# Side-chain swaps in a nanobody against a Duganella DUF1425 protein

The target was a DUF1425 domain-containing protein from Duganella, possibly a single domain of it.

Target sequence: MMKKIAASLAVLCSMQGCASINVDQITPNGGLVTAARNGAAFEEIPQTQIHQRDTLVVITRLKWDPQAGSAGTHAVNWTWYEGDKVVAVRDKNMRLEASPYRMYWRMPASGFDPGHYRVVVSIDKKVIDTQDYDIIQ

Starting nanobody, numbered sequentially along the chain: EVQLVESGGGLVQPGGSLRLSCAASGYTFSISAMGWYRQAPGKGREFVAAITSSGYTLYADSVKGRFTISRDNSKNTVYLQMNSLRAEDTAVYYCAALTYFRPTRYYWGQGTQVTVSS

The two are predicted to dock like this:
């Protein structure tokens, strides 16, 4: 009886691509950092120097086997560093619905002092992407 | 405004354990993460561990596997369990808090001394 239920769940997940994809199979797909003026529209063109008056936008792009469908639910973390110092942290449990996958954070750049920063993106505690940028006045 | 109060420091022998505590008060709803930095004599502050309001944990490589950070949200308190202590862990340990609104602005505690010596 329990084997029937387990077999049905395995088949359903395989047919619908709902099986949890191992984090080792999820790879970066051109993530970047950029800026948005007035917080409205932005172009997905990398900017390595971000003015404090702008909105910092961190874009995360991921890929896995597109025929697998959903990668399932994963813990995604963004950690911002200045040198060795952690200066911001965001995390979210996310269902990664289809490959390729895109998400982003917006945050006021005025919250950062001028300096050099990096944002490290992790899925299930495995680092998958790192983006460097500068904050300038 | 957020205030942080550390406790639990002391003198221990190599291989020993200590548990540090940090209680937050004030406008604690705004806290996005709490954690620990340490400063050994003649060195800058270095990151040790952090935990987010949702429970995600981060560790410096030098302490991974030996230190465990945890949180009690009902008390706005974080703990650092330090096991297998070594002489190089000797430092003043500072509790730190980050808020959702000011990413580079820390709230700091006053520090608690940890000394690992025979």
């Amino acid at each position: 009886m329990m084997k029937k239920i387990a077999a049905s769940l395995a088949v359903l997940c395989s047919m619908q691509g709902c099986a949890s994809i191992n984090v080792d199979q999820i790879t970066p797909n051109g993530g970047l950092v950029t800026a948005a003026r007035n917080g409205a529209a932005f172009e997905e063109i990398p900017q390595t120097q971000i003015h404090q008056r702008d909105t910092l936008v961190v874009i995360t792009r991921l890929k896995w086997d597109p025929q697998a469908g959903s990668a399932g639910t994963h813990a995604v973390n963004w950690t911002w560093y200045e040198g060795d110092k952690v200066v911001a942290v965001r995390d979210k449990n996310m269902r990664l619905e289809a490959s390729p996958y895109r998400m982003y954070w917006r945050m006021p750049a005025s919250g950062f002092d001028p300096g050099h920063y990096r944002v490290v993106v992790s899925i299930d505690k495995k680092v998958i992407d790192t983006q460097d940028y500068d904050i300038i006045q | 405004e957020v205030q942080l109060v550390e406790s639990g420091g002391g003198l221990v022998q190599p291989g020993g354990s200590l548990r540090l505590s940090c209680a937050a008060s004030g406008y604690t709803f705004s806290i996005s993460a709490m954690g620990w930095y340490r400063q050994a004599p003649g060195k800058g502050r270095e990151f040790v561990a952090a935990i987010t309001s949702s429970g995600y944990t981060l560790y410096a490589d030098s302490v991974k596997g030996r230190f465990t950070i945890s949180r009690d949200n009902s008390k706005n308190t974080v703990y650092l369990q330090m096991n297998s202590l070594r002489a190089e862990d000797t430092a003043v340990y500072y509790c730190a808090a980050l808020t959702y609104f000011r990413p580079t602005r820390y709230y700091w505690g006053q520090g608690t001394q940890v000394t690992v010596s025979s």

All structures and binding effects described here were inferred by computation, not observed in experiments.

## Positions across the three CDRs

With Ser54 to Asp in CDR2 and Pro103 to Thr in CDR3 installed, the first design was predicted to be an inferior binder to its parent, the starting nanobody. The swaps added a negative charge to one loop and took a rigid ring from another. Neither nanobody had a reliable placement on the target, so contacts could not explain the difference.

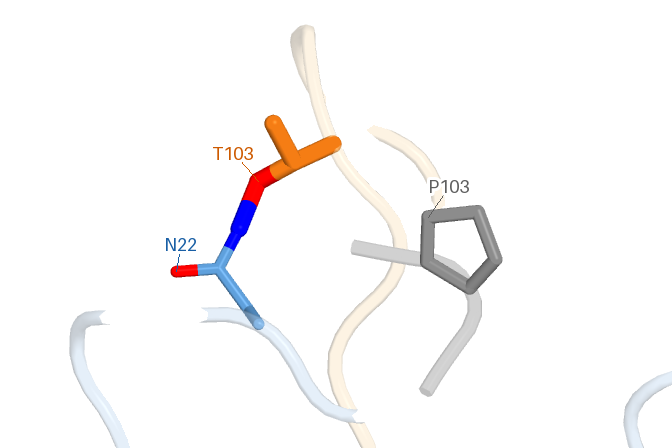
The binder's Pro103 to Thr swap near target Asn22, with the old binder laid onto the new pose and the old side chain gray, the new one orange and target residues blue. Here and below, any dashes link polar atoms that lie close in one sampled model; the text follows the consensus of the predictions, so the two can differ.

The model suggested that Ser54 to Tyr, versus the same parent, loosened binding. A small hydroxyl side chain in CDR2 became a bulky aromatic one, and the nanobody's position on the target remained uncertain.

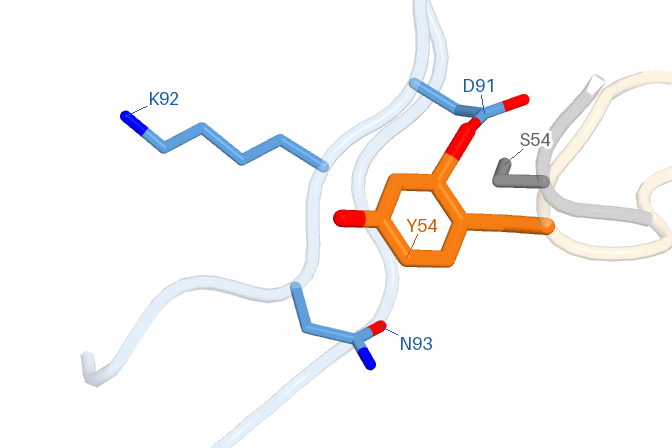
The binder's Ser54 to Tyr swap, with target Asp91, Lys92 and Asn93.

Given Leu98 to Ser, the nanobody was expected to bind worse. This removed hydrophobic bulk near the base of CDR3, but without a trustworthy pose the loss could not be traced to a contact.

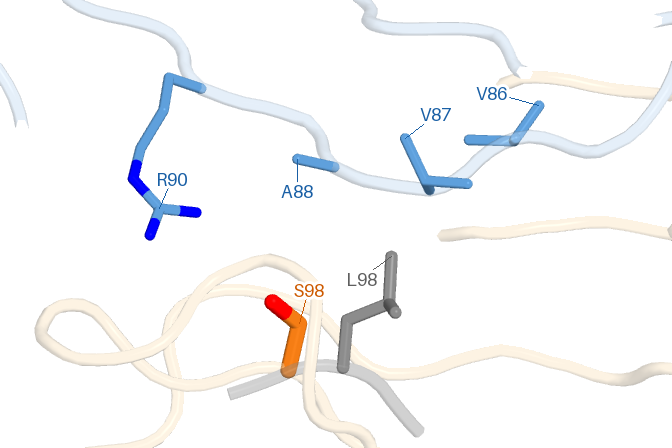
The binder's Leu98 to Ser swap, with target Val86, Val87, Ala88 and Arg90.

With Tyr56 to His in CDR2, the design was a poorer predicted binder. Histidine offered a smaller, more polar ring, and the docking again stayed unresolved. The starting nanobody remained the parent.

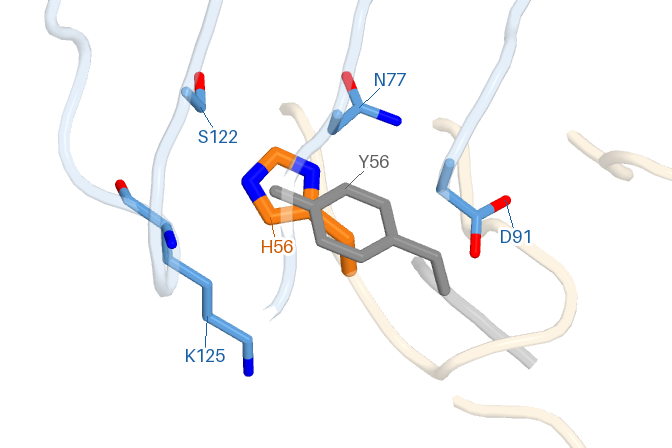
The binder's Tyr56 to His swap, with target Asn77, Asp91, Ser122 and Lys125.

Modeling indicated that Phe29 to Tyr in CDR1 tightened binding, and this design became the parent. The nanobody now took a definable position, yet its Tyr29 made no lasting contact with the target. The added hydroxyl may have acted indirectly, perhaps through the shape of the loop.

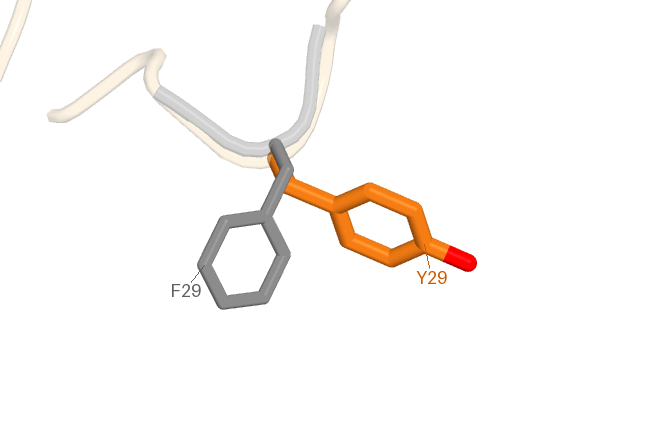
The binder's Phe29 to Tyr swap, with no target residue close enough to draw.

## CDR3 and CDR2 at the target surface

Given Phe101 to Tyr and Tyr106 to Asn, both in CDR3, the nanobody was predicted to bind far better, and both swaps were carried forward. The binder's Phe101 had made no consistent contact, whereas Tyr101 grazed target Pro108 and Gly111. Its Tyr106 had rested on target Lys85 and Val86 and hydrogen-bonded to the Val86 backbone. The smaller Asn106 bonded to the backbone of Val87, one residue along the same strand.

The effects spread beyond these sites. Binder Ser32 gained a hydrogen bond to the backbone of target Val89, binder Leu58 settled against that valine, and binder Pro103 met target Val87. Meanwhile, binder Leu98 lost its packing on target Val86 and Val87, and binder Thr104 lost its backbone pairing with Val87. The nanobody seemed to have reseated itself along the strand, though neither swap could be credited alone.

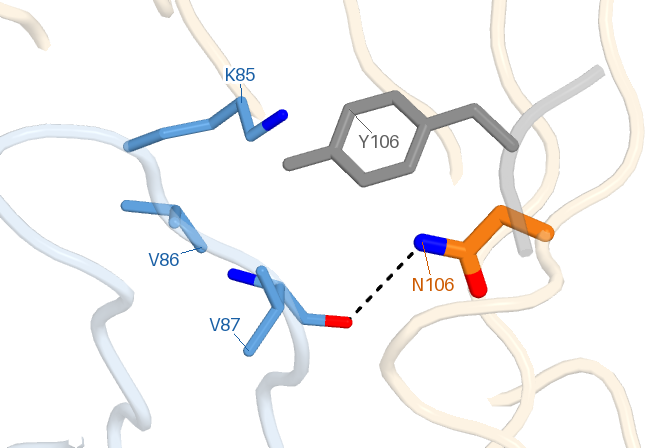
The binder's Tyr106 to Asn swap, with target Lys85, Val86 and Val87.

With Ser54 to Asp and Tyr100 to Glu installed, the design was computed to be a far inferior binder, and it no longer docked convincingly. In the parent, binder Ser54 hydrogen-bonded to target Asp91, while the CDR3 residue Tyr100 lay against target Arg90 and Trp105. Aspartate would have faced a like charge, and glutamate, although it could attract arginine, lacked a flat ring to lay against those large side chains. Either swap, or both, could have been responsible.

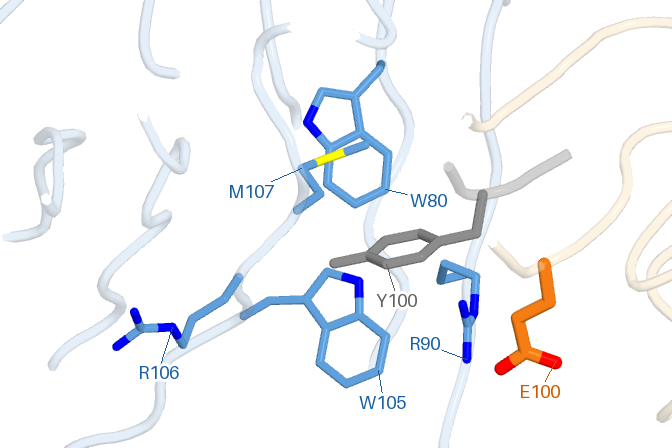
The binder's Tyr100 to Glu swap laid onto the parent's pose, with target residues including Arg90, Trp105 and Met107.

The modeled complex suggested that Tyr101 to Gln with Arg105 to Lys, both in CDR3, left binding about the same, and the parent was kept. Binder Gln101 brushed target Pro108 and Gly111 as tyrosine had. Binder Lys105 preserved the salt bridge to target Asp113 but dropped arginine's hydrogen bond to the backbone of target Ser110. Positive charge therefore appeared to matter more at 105 than arginine's particular shape.

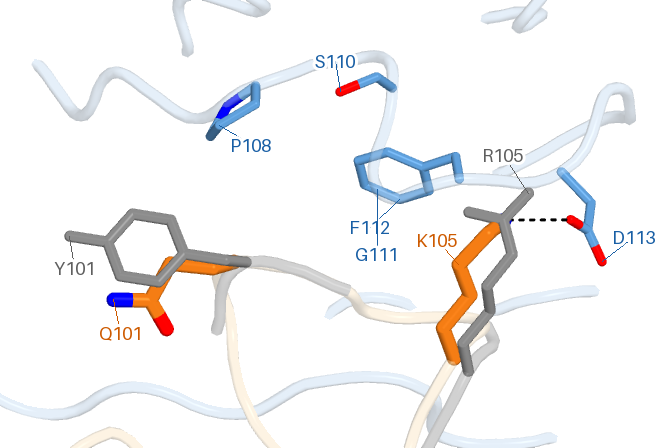
The binder's Arg105 to Lys and Tyr101 to Gln swaps, with target Pro108, Ser110, Gly111, Phe112 and Asp113.

Given Leu58 to Tyr in CDR2 and Thr104 to Ala in CDR3, the nanobody was expected to bind worse. Binder Tyr58 kept leucine's contact with target Val89, extended it to Thr79 and Val86, and hydrogen-bonded to Asn77 and Thr79.

Binder Thr104 had hydrogen-bonded to the backbones of target Gly111 and Asp113 and nestled against Phe112, Asp113 and Tyr117. Alanine, with no hydroxyl, retained only the main-chain bond to Gly111 and the contact with Phe112. That loss may have outweighed the gains at 58, or the larger tyrosine may have carried a cost of its own.

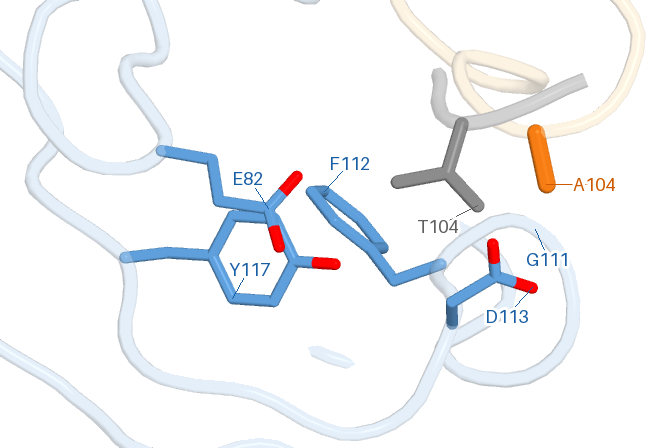
The binder's Thr104 to Ala swap, with target Glu82, Gly111, Phe112, Asp113 and Tyr117.

With Thr99 to Arg in CDR3, the design was a roughly equivalent binder in the prediction and was not adopted. Binder Thr99 had only skimmed target Ala88, and arginine found no stable partner. The hydrogen bond from binder Asn106 to target Val87 also disappeared, at little apparent cost.

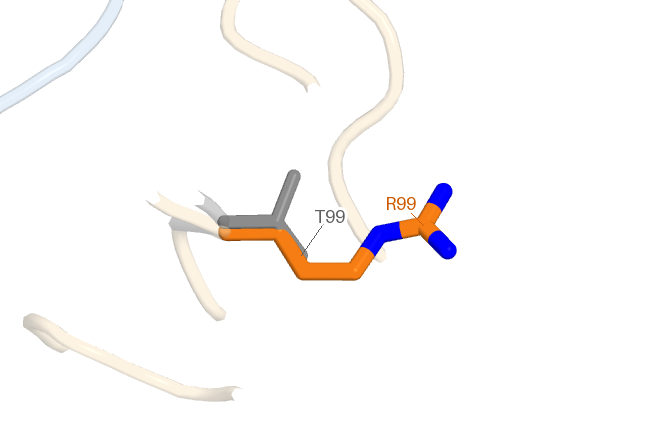
The binder's Thr99 to Arg swap, with no target residue close enough to draw.

## Around the target's Asp91 and Asp113

The model indicated that Ser54 to Pro loosened binding greatly relative to the parent. Proline still touched target Asp91 but could not replace serine's hydrogen bond to it. Because this swap came alone, it showed how sensitive this CDR2 position was. The likely causes were a carboxylate deprived of a donor and the constraint that proline places on a loop.

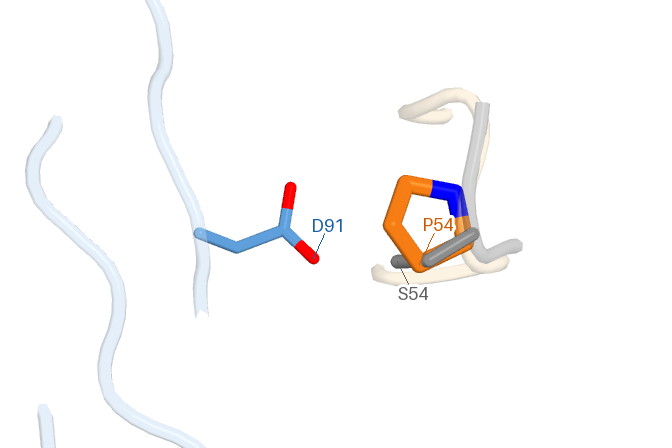
The binder's Ser54 to Pro swap, with target Asp91.

Given Thr99 to Asn and Thr104 to Ser, the nanobody was predicted to bind better, and this design became the parent. Binder Asn99 gave up the faint contact with target Ala88. Binder Ser104 kept the main-chain bond to target Gly111, the hydrogen bond to the Asp113 backbone and the packing on Phe112 and Asp113. It lost threonine's additional bond to Gly111 and its contact with Tyr117.

These contacts did not explain the gain. Both swaps removed a branch close to the backbone, which might have let CDR3 sit more comfortably, but their contributions could not be separated.

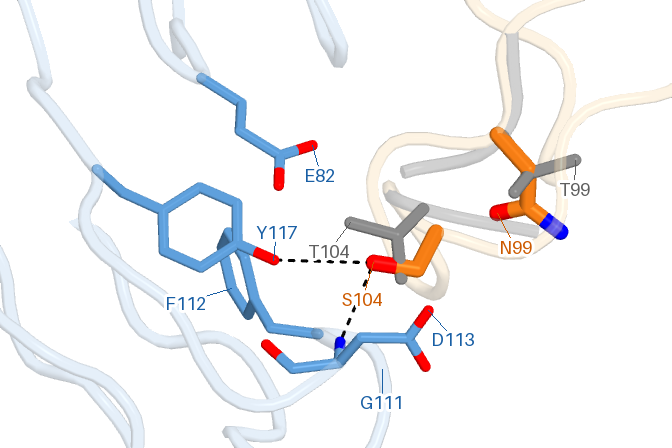
The binder's Thr104 to Ser and Thr99 to Asn swaps, with target Glu82, Gly111, Phe112, Asp113 and Tyr117.

With Ser32 to Lys in CDR1 and Ser104 to Asp installed, the design was predicted to be a much weaker binder. Binder Lys32 lost serine's hydrogen bond to the backbone of target Val89 and found no replacement. Binder Asp104 held on to target Gly111 but let go of Phe112 and Asp113, plausibly repelled by the latter's negative charge. The salt bridge from binder Arg105 to Asp113 vanished too, as did the packing of binder Thr52 on target Val89 and binder Pro103 on target Ala88. With both sites disturbed, the blame could not be divided.

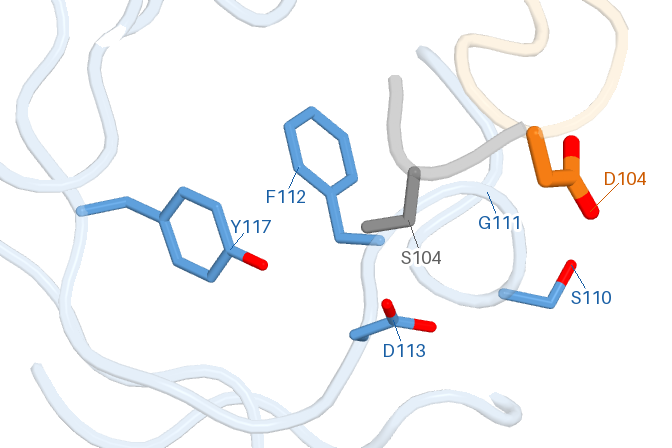
The binder's Ser104 to Asp swap, with target Ser110, Gly111, Phe112, Asp113 and Tyr117.

## Along the target's Val86 to Asp91 strand

Modeling suggested that Ala33 to Trp in CDR1 loosened binding sharply. The binder's alanine had just reached target Val89, and with tryptophan there was no dependable pose. The large indole probably did not fit, so the light contact had been a poor guide to the room available.

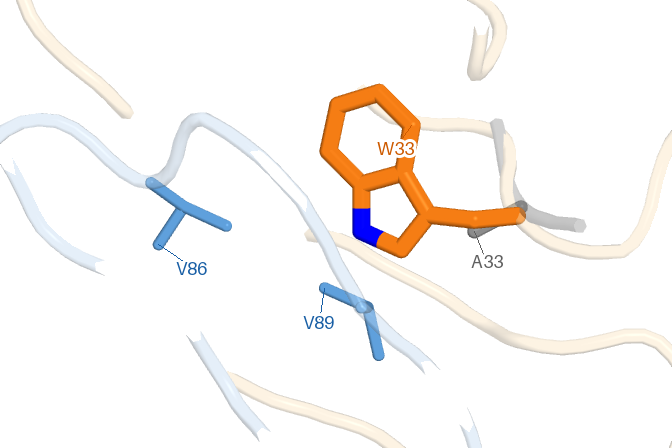
The binder's Ala33 to Trp swap, with target Val86 and Val89.

Given Thr52 to Ile and Tyr56 to Phe, both in CDR2, the nanobody was expected to bind far worse. Each swap removed a hydroxyl. Binder Ile52 still lay against target Val89 and Asp91 but lacked threonine's hydrogen bond to Asp91, while binder Phe56 kept tyrosine's contacts with target Asn77 and Lys125.

Elsewhere, binder Leu98 gained packing on target Val87, and binder Tyr100 gained a backbone hydrogen bond with target Arg90. Binder Ser32 and Asn106 lost their bonds to the strand, and binder Tyr101 slipped off target Pro108. Putting a nonpolar group against Asp91 was the likelier cause, in keeping with the result for Pro54, although it was not tested alone.

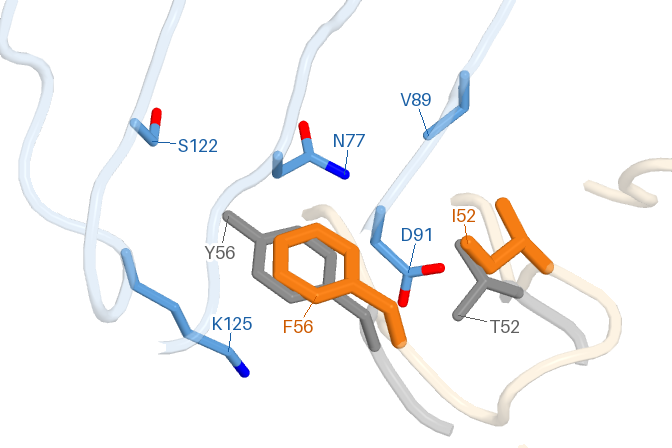
The binder's Tyr56 to Phe and Thr52 to Ile swaps, with target Asn77, Val89, Asp91, Ser122 and Lys125.

With Ser54 to Ala and Leu98 to Arg installed, the design was a far inferior predicted binder and had no reliable placement. Binder Ala54 lacked the hydroxyl that had bonded to target Asp91. Binder Leu98 had lightly touched target Val86, Val87 and Val89, a hydrophobic stretch that would poorly accommodate a long, charged arginine. Both swaps were plausible causes, and neither was kept.

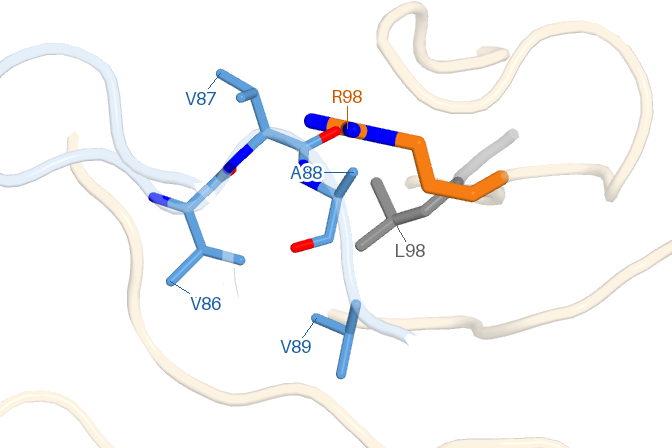
The binder's Leu98 to Arg swap laid onto the parent's pose, with target Val86, Val87, Ala88 and Val89.

## The whole interface

The best design overall carried Phe29 to Tyr, Thr99 to Asn, Phe101 to Tyr, Thr104 to Ser and Tyr106 to Asn. It was predicted to bind far better than the starting nanobody, with a confidently modeled interface.

Its sequence: EVQLVESGGGLVQPGGSLRLSCAASGYTYSISAMGWYRQAPGKGREFVAAITSSGYTLYADSVKGRFTISRDNSKNTVYLQMNSLRAEDTAVYYCAALNYYRPSRNYWGQGTQVTVSS

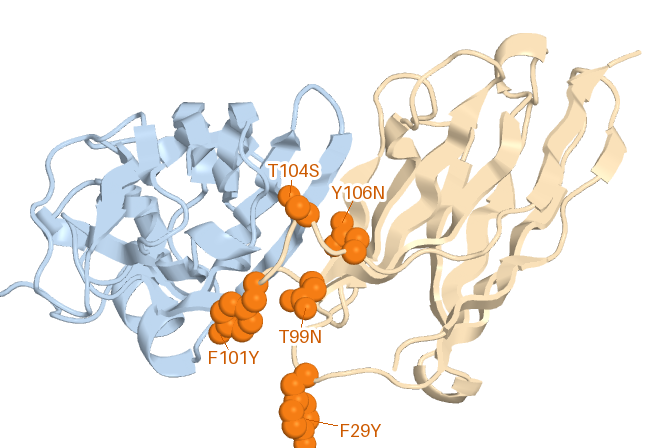
The whole complex, with the target pale blue, the binder pale orange and the side chains that differ from the start as orange spheres.

The predictions favored a binder that met the target's Lys85 to Asp91 strand with both hydrophobic packing and hydrogen bonds. Binder Ser32, Asn106 and framework Tyr37 bonded to the strand's backbone. Binder Tyr37 and framework Phe47 covered target Lys85, with Phe47 also on Val86, while binder Leu58 covered Val89. At target Asp91, small hydroxyl side chains were preferred, supplied by binder Thr52 and Ser54. Aromatic rings flanked this site, with binder Tyr56 on target Asn77 and Lys125, and binder Tyr100 on target Arg90 and Trp105.

In CDR3, binder Pro103 sat against target Val87, Ala88, Met107, Gly111 and Phe112. Beside it, the models favored a small hydroxyl residue at 104 and a positive charge at 105 to engage target Asp113. Binder positions 99 and 101 appeared more tolerant, and Tyr29 seemed to help from outside the interface.

The predictions argued against replacing the binder's Ser54 or adding bulk at 33. With less certainty, since the evidence came from paired swaps or uncertain poses, they also disfavored acidic residues at 100 or 104, lysine at 32, polar or charged residues at 98, and loss of the hydroxyl at 52 or 104.